# A helical minibinder against a cyanobacterial CopG domain protein

The target, a ribbon-helix-helix CopG domain-containing protein from Cyanophyceae: MAKNERQRVSIDLTGTDLREEITKIAEGEQRPLSAMMRLLLEEAVKTRKKVGDDFHIKKHLKSFLEKLIGGEQPSLIETVKVAEILDLDAEQLLKLRDSLTKQS

The starting design, a 76-residue minibinder: PSAEELEEQLRILEKLMEVARELIEDAEEGDGPGAEEEIRQLRRIYRFLRRYYRRIRRELRRARRRARRRNRRNRQ

A model of the two together, with the target as the first chain:
Amino acid sequence: MAKNERQRVSIDLTGTDLREEITKIAEGEQRPLSAMMRLLLEEAVKTRKKVGDDFHIKKHLKSFLEKLIGGEQPSLIETVKVAEILDLDAEQLLKLRDSLTKQS
Amino acid sequence: PSAEELEEQLRILEKLMEVARELIEDAEEGDGPGAEEEIRQLRRIYRFLRRYYRRIRRELRRARRRARRRNRRNRQ
Repeated sequence: MAKNERQRVSIDLTGTDLREEITKIAEGEQRPLSAMMRLLLEEAVKTRKKVGDDFHIKKHLKSFLEKLIGGEQPSLIETVKVAEILDLDAEQLLKLRDSLTKQS
Repeated sequence: PSAEELEEQLRILEKLMEVARELIEDAEEGDGPGAEEEIRQLRRIYRFLRRYYRRIRRELRRARRRARRRNRRNRQ
């Protein structure tokens, strides 16, 4: 499918102030209403993707930390991934992991 | 362990404590079921890391003293 095909979708905004609010923004920026709606949708999609990526990263970090205090040793792969996420020395993080899980 | 290795471990522990603080802040903003238990668990993690951080800091001070004694002996 060609990305240049015209794509139109109807959106029912009944019961909201969205049309009025977006119209005011578009007028203030001297943009056509349709162009303003496209920009706002693009920004919203981008934000949603970033939030999803952050959620997965924080879930990995939380799991790693929970294992450290619970006495379960995080795997080598899990630990190297955490080191990559946090820009840490993987060898030293592995040594730290080993020290912490032997004592807990 | 060398002083250099201990310094790197402290840097890593500081980062892990920062992550734990961020996770606590996120959990405090949430309003889902289990948020209070999650916060308690994350605070337990933070306190554990802080205790270990203090232990490593003490070891670093000892390692630095050993290095100074070696330097003094080498000059004699």

The binder lays two helices against a leucine-rich target surface that includes Leu61, Leu65, Leu86, Leu88, Leu93, Leu96 and Leu100, bordered by charged residues such as Lys58, Lys62 and Lys95. Every structure and binding outcome here is computed, and none is measured.

## The first helix and its neighbours

The first variant combines Lys15Val, Asp26Trp, Arg44Leu and Phe48Leu. Originally, Lys15 lies against target Leu86 and Leu88, Asp26 pairs with target Lys58, Arg44 grazes target Ile69, and Phe48 covers target Ile69 and Leu100. The variant is a weaker predicted hit than the starting design. Val15 keeps both contacts and Trp26 meets target Phe55 and Lys58, but the salt bridge goes, Leu44 has no steady partner and Leu48 misses target Leu100. Any of these losses could contribute.

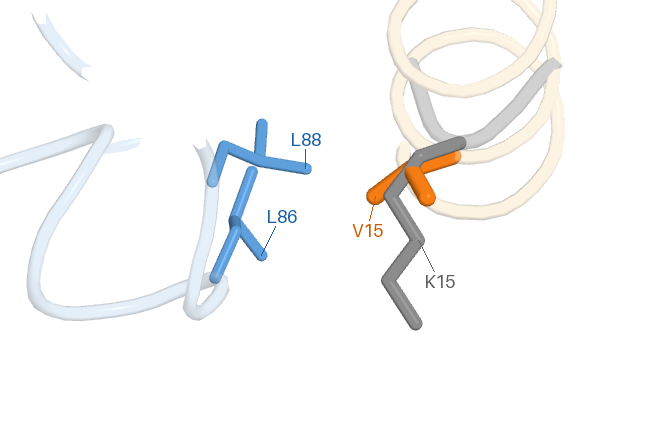
Lys15Val beside target Leu86 and Leu88, with the old side chain gray, the new one orange and target residues blue, as in all close-ups. Each close-up shows one of several predicted models, with close polar atoms joined by dashes; the description keeps to bonds found in a majority of the models.

Leu23Tyr replaces a first-helix leucine resting on target Lys58 and Lys62. This variant is predicted to associate far less readily. The tyrosine keeps target Lys58 and trades Lys62 for Leu61. The ring may fit poorly among these particular neighbours, though the contacts hardly explain so large a drop.

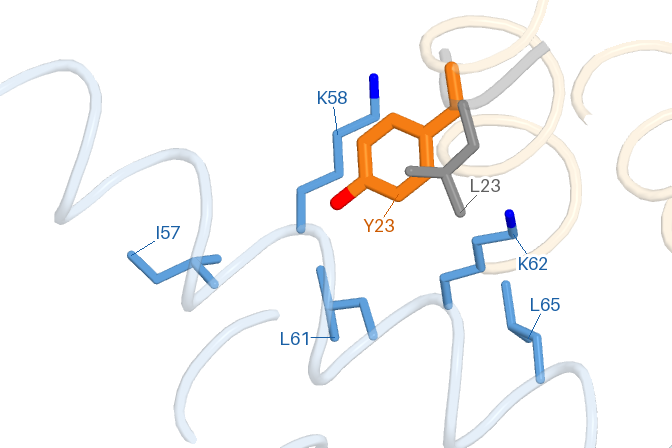
Leu23Tyr near target Lys58, Leu61 and Lys62.

Glu5Asn, Ile12His, Val19Trp and Tyr52Ser come together. Glu5 pairs with target Lys95, Ile12 nestles among target Leu88, Gln92, Leu93 and Leu96, Val19 meets target Leu61 and Leu86, and Tyr52 covers target Leu96 and Leu100. By prediction, this variant may well bind far less tightly. His12 hydrogen-bonds to the target's Asp89 backbone and Trp19 reaches further, but the salt bridge goes and neither His12 nor Ser52 holds target Leu96. Polar histidine plausibly suits the leucine pocket poorly.

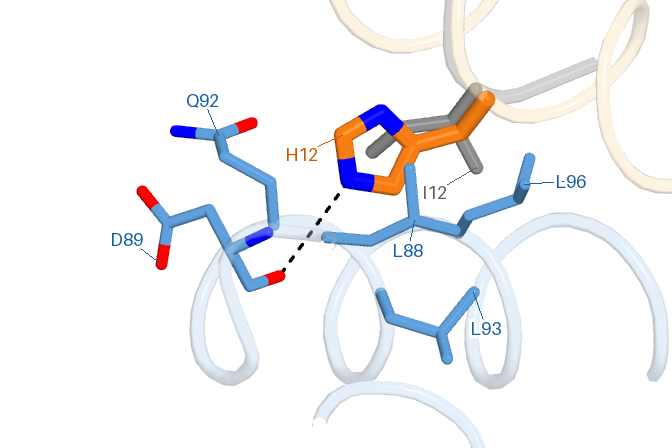
Ile12His among target Leu88, Asp89, Gln92, Leu93 and Leu96.

Glu8Ala removes a carboxylate that touches target Gln92 and sits near the like-charged target Asp89. Predicted affinity shows no real departure from the starting design. Alanine still touches target Gln92, so the repulsion apparently costs little.

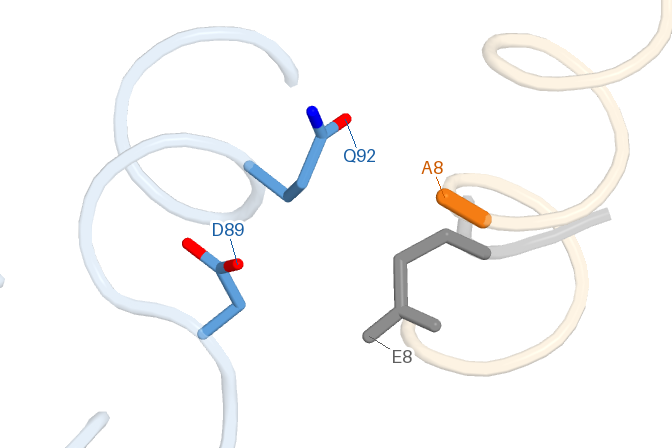
Glu8Ala beside target Asp89 and Gln92.

Leu13Met alters a side chain leaning on target Leu96. The result is a comparable predicted hit. Methionine keeps the contact, suggesting that a flexible nonpolar chain of similar size serves equally well.

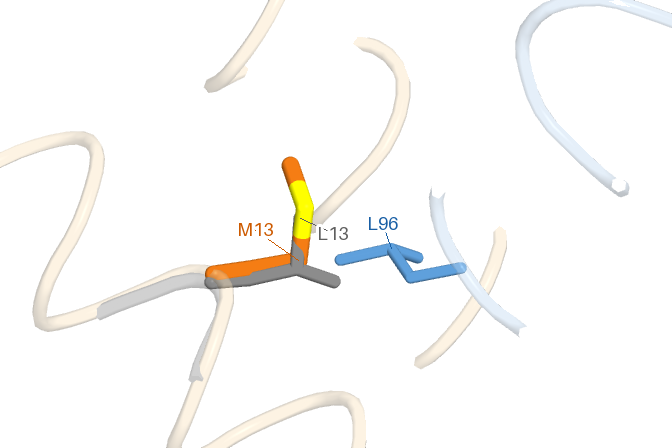
Leu13Met against target Leu96.

Next come Ile12Val, Lys15Leu, Glu38Gln and Ala67Glu. Ile12 and Lys15 flank target Leu88, Glu38 pairs with target Lys62, and Ala67 has no steady partner. Predicted association is far weaker, and no reliable binding arrangement emerges. A smaller pocket residue and a neutralised Glu38 are both plausible causes.

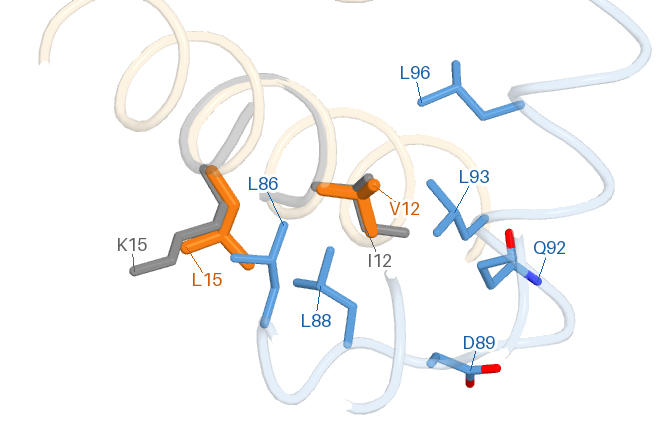
Ile12Val and Lys15Leu, laid onto the earlier design's pose, near target Leu86, Leu88 and Leu96.

## The rim and the second helix

Another variant carries Glu5Asp, Ala20Pro, Leu49Met and Arg55Met. Glu5 pairs with target Lys95, Ala20 and Leu49 brush target Leu65, and Arg55 brushes target Gln103. It may well bind as tightly as the starting design, the prediction suggests, despite proline's tendency to strain helices. The new side chains make faint contacts at most and the Lys95 salt bridge disappears, while binder Val19 gains target Leu65 and binder Gln41 hydrogen-bonds to target Lys62. Gains may offset losses.

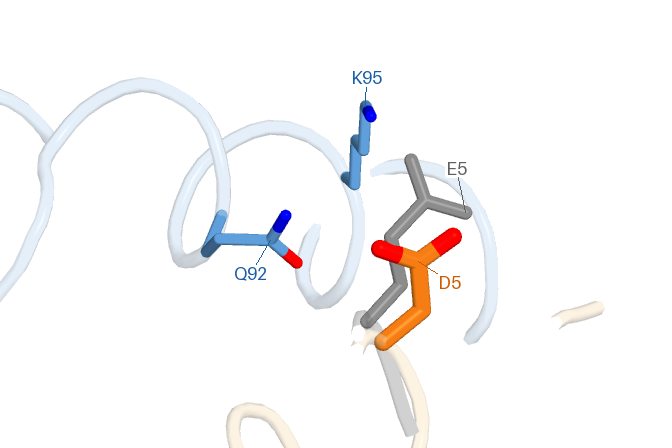
Glu5Asp near target Gln92 and Lys95.

Glu38Met replaces the second-helix glutamate paired with target Lys62. Predicted affinity declines. Methionine still touches the lysine but cannot form a salt bridge, which suggests that the charge itself matters.

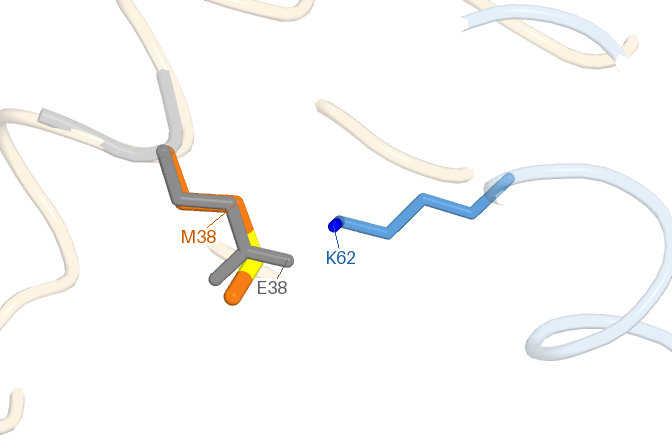
Glu38Met beside target Lys62.

Tyr52Asn removes the second-helix ring covering target Leu96 and Leu100. This is a stronger predicted hit and becomes the best design so far. Asn52 keeps target Leu100, while on the first helix Gln9 gains a hydrogen bond to target Gln92, and Glu5 and Glu8 gain contacts nearby. Losing the ring may let that helix settle closer.

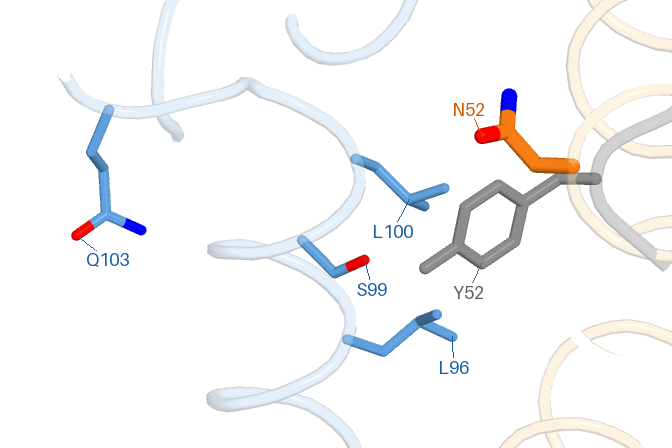
Tyr52Asn near target Leu96, Ser99, Leu100 and Gln103.

## The leucine patch and its borders

With Asn52 carried forward, the next variant makes Ile12Thr, Lys15Val, Leu23Tyr and Asn52Val. Ile12 and Lys15 flank target Leu88, Leu23 rests on target Lys58 and Lys62, and Asn52 touches target Leu100. It is predicted to associate far less readily than the best design so far, with no dependable placement. Threonine may underfill the pocket, but Leu23Tyr has already proved costly alone.

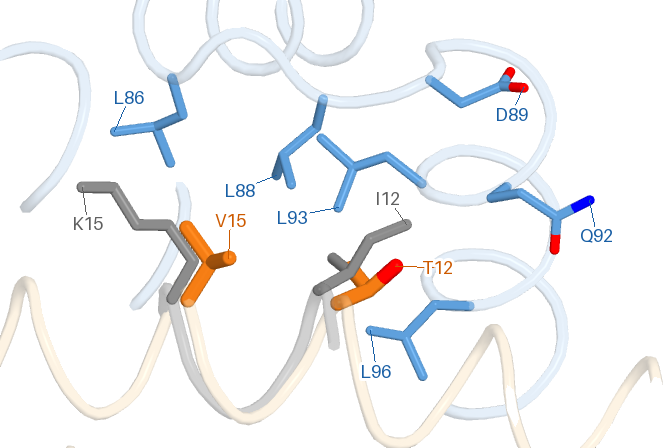
Ile12Thr and Lys15Val near target Leu86, Leu88, Leu93 and Leu96.

Ile12Arg, Leu13Val, Gln41Lys and Ile45Leu follow. Ile12 and Leu13 share target Leu96, Gln41 skims target Glu66 and Ile69, and Ile45 sits against target Leu65, Glu66 and Ile69. By prediction, this variant may well bind far less tightly, and its position on the target is uncertain. Burying arginine's charge among leucines is a likely liability, although it is not tested alone.

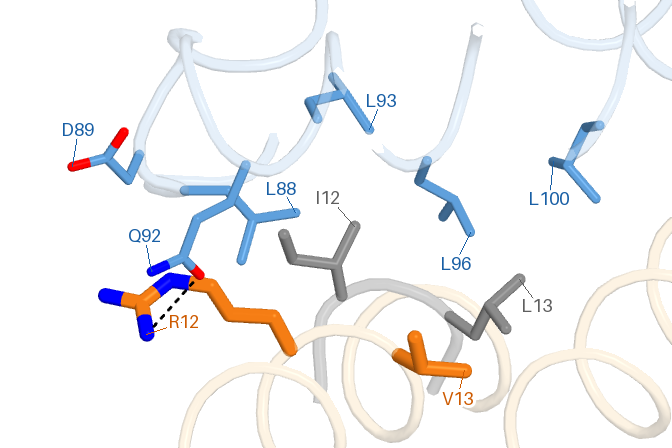
Ile12Arg and Leu13Val near target Leu88, Leu93, Leu96 and Leu100.

Glu8His, Gln9Glu, Ile12Asn and Leu23Gln all fall on the first helix. Glu8 touches target Asp89 and Gln92, Gln9 hydrogen-bonds to target Gln92, Ile12 fills its pocket, and Leu23 rests on target Lys58 and Lys62. Predicted affinity falls sharply. Asn12 only grazes the pocket, Glu9 loses the hydrogen bond, and binder Glu5 loses its salt bridge. A new hydrogen bond from Gln23 to the target's Lys58 backbone seemingly cannot compensate.

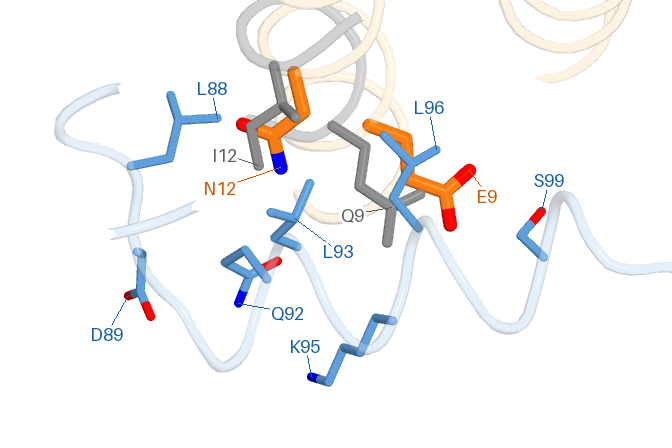
Ile12Asn and Gln9Glu near target Leu88, Gln92, Leu93 and Leu96.

On the second helix come Glu38Tyr, Ile45Tyr, Leu49Ile and Asn52Gln. Glu38 pairs with target Lys62, Ile45 and Leu49 meet target Leu65, and Asn52 touches target Leu100. This is a far weaker predicted hit. Tyr45 adds a hydrogen bond to target Glu66, but the Glu38 salt bridge goes and binder Gln9, Lys15 and Leu16 each lose an interaction. The added bulk may displace the first helix.

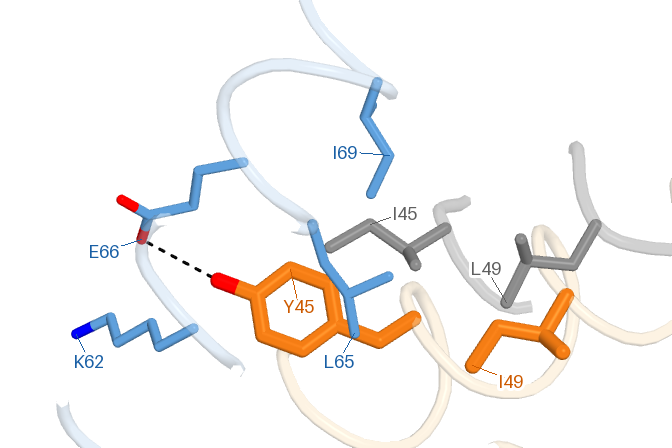
Ile45Tyr and Leu49Ile near target Lys62, Leu65, Glu66 and Ile69.

Leu16Phe, Val19Leu, Leu23Tyr and Gln41Ile are combined next. Leu16 touches target Leu65, Val19 meets target Leu61 and Leu86, Leu23 rests on target Lys58 and Lys62, and Gln41 skims target Glu66 and Ile69. The variant is predicted to associate more readily and becomes the best design so far, with all four mutations carried forward.

Phe16 spans target Leu61, Leu65, Val82, Leu86, Leu88 and Leu93, plausibly filling space that leucine left empty, though no variant isolates it. Leu19 keeps valine's partners, Ile41 leans on target Glu66, and binder Glu38 takes over target Lys58 from Asp26. Tyr23 now touches only target Lys58, so its earlier cost seems either dependent on context or outweighed.

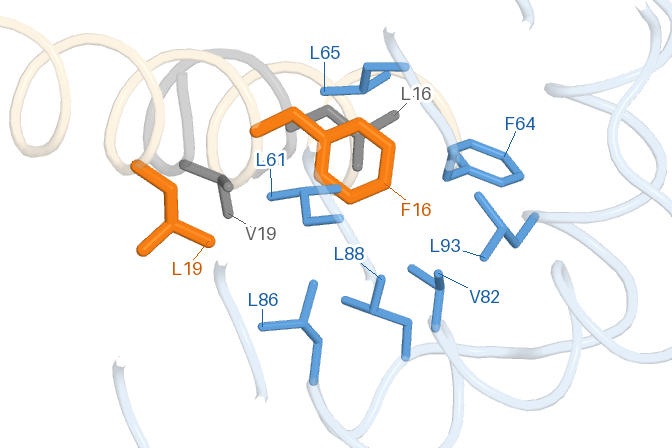
Leu16Phe and Val19Leu among target Leu61, Leu65, Val82, Leu86, Leu88 and Leu93.

Leu13Tyr enlarges the side chain leaning on target Leu96. This variant may well bind far less tightly than the best design so far, according to the prediction. Tyr13 keeps the contact, but the binder shifts, and its Glu5 and Gln9 lose interactions with target Gln92. A rigid ring seems too bulky where methionine was tolerated.

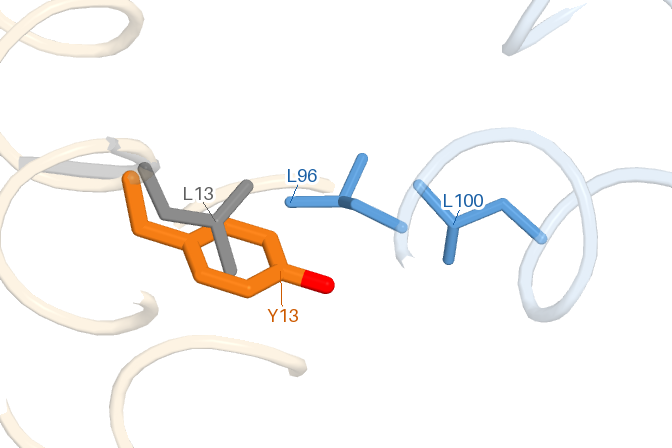
Leu13Tyr beside target Leu96 and Leu100.

Glu5Gln, Phe16Leu, Arg44Asn and Asn52Asp come together. Glu5 engages target Gln92 and Lys95, Phe16 fills the leucine patch, Arg44 lies on target Ile69, and Asn52 touches target Leu100 and Gln103. Predicted affinity drops steeply, and no trustworthy complex forms. Losing the ring is a plausible cause, but the other mutations may share responsibility.

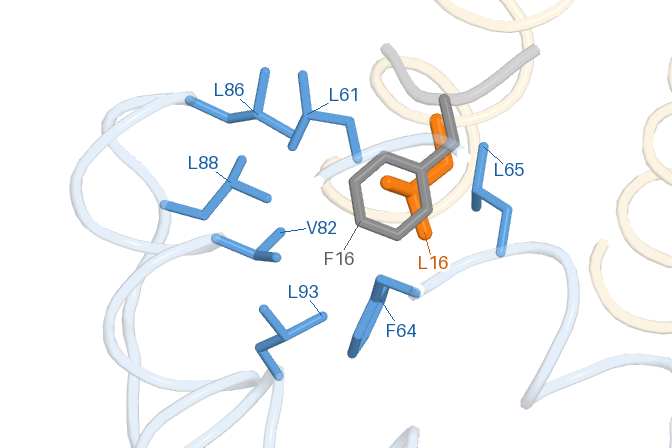
Phe16Leu among target Leu61, Leu65, Val82, Leu86, Leu88 and Leu93.

## The whole interface

The best design overall carries Leu16Phe, Val19Leu, Leu23Tyr, Gln41Ile and Tyr52Asn: PSAEELEEQLRILEKFMELAREYIEDAEEGDGPGAEEEIRILRRIYRFLRRNYRRIRRELRRARRRARRRNRRNRQ

It is predicted to bind far better than the starting design, with a confidently modelled interface.

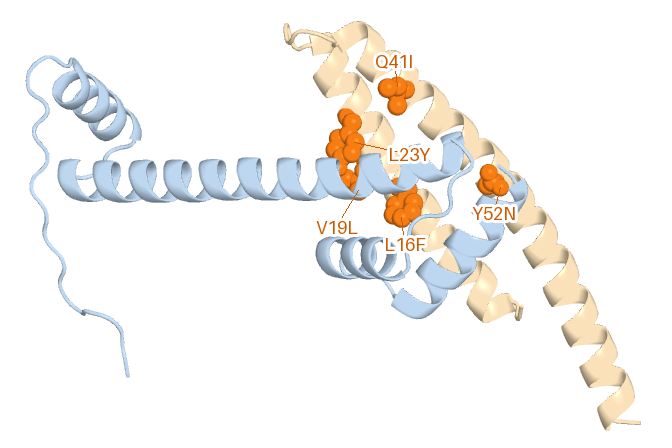
The final complex, with the target pale blue, the binder pale orange and side chains that differ from the start as orange spheres.

The predictions favor a nonpolar core on the binder's first helix: isoleucine at 12 among target Leu88, Leu93 and Leu96, phenylalanine at 16 in the neighbouring patch, and leucine at 19. Every variant replacing Ile12 fares far worse, although each carries other mutations too. Binder Ile45 and Phe48 extend this core over target Leu65, Ile69 and Leu100.

Around the core, the predictions favor leucine or methionine at binder position 13, asparagine over tyrosine at 52, and a negative charge at 38 facing the target's lysines. Binder Glu5 and Gln9 supply polar contacts around target Gln92, while position 8 tolerates alanine. They argue against polar or smaller residues at 12, tyrosine at 13, neutralising Glu38, and introducing Tyr23 on its own.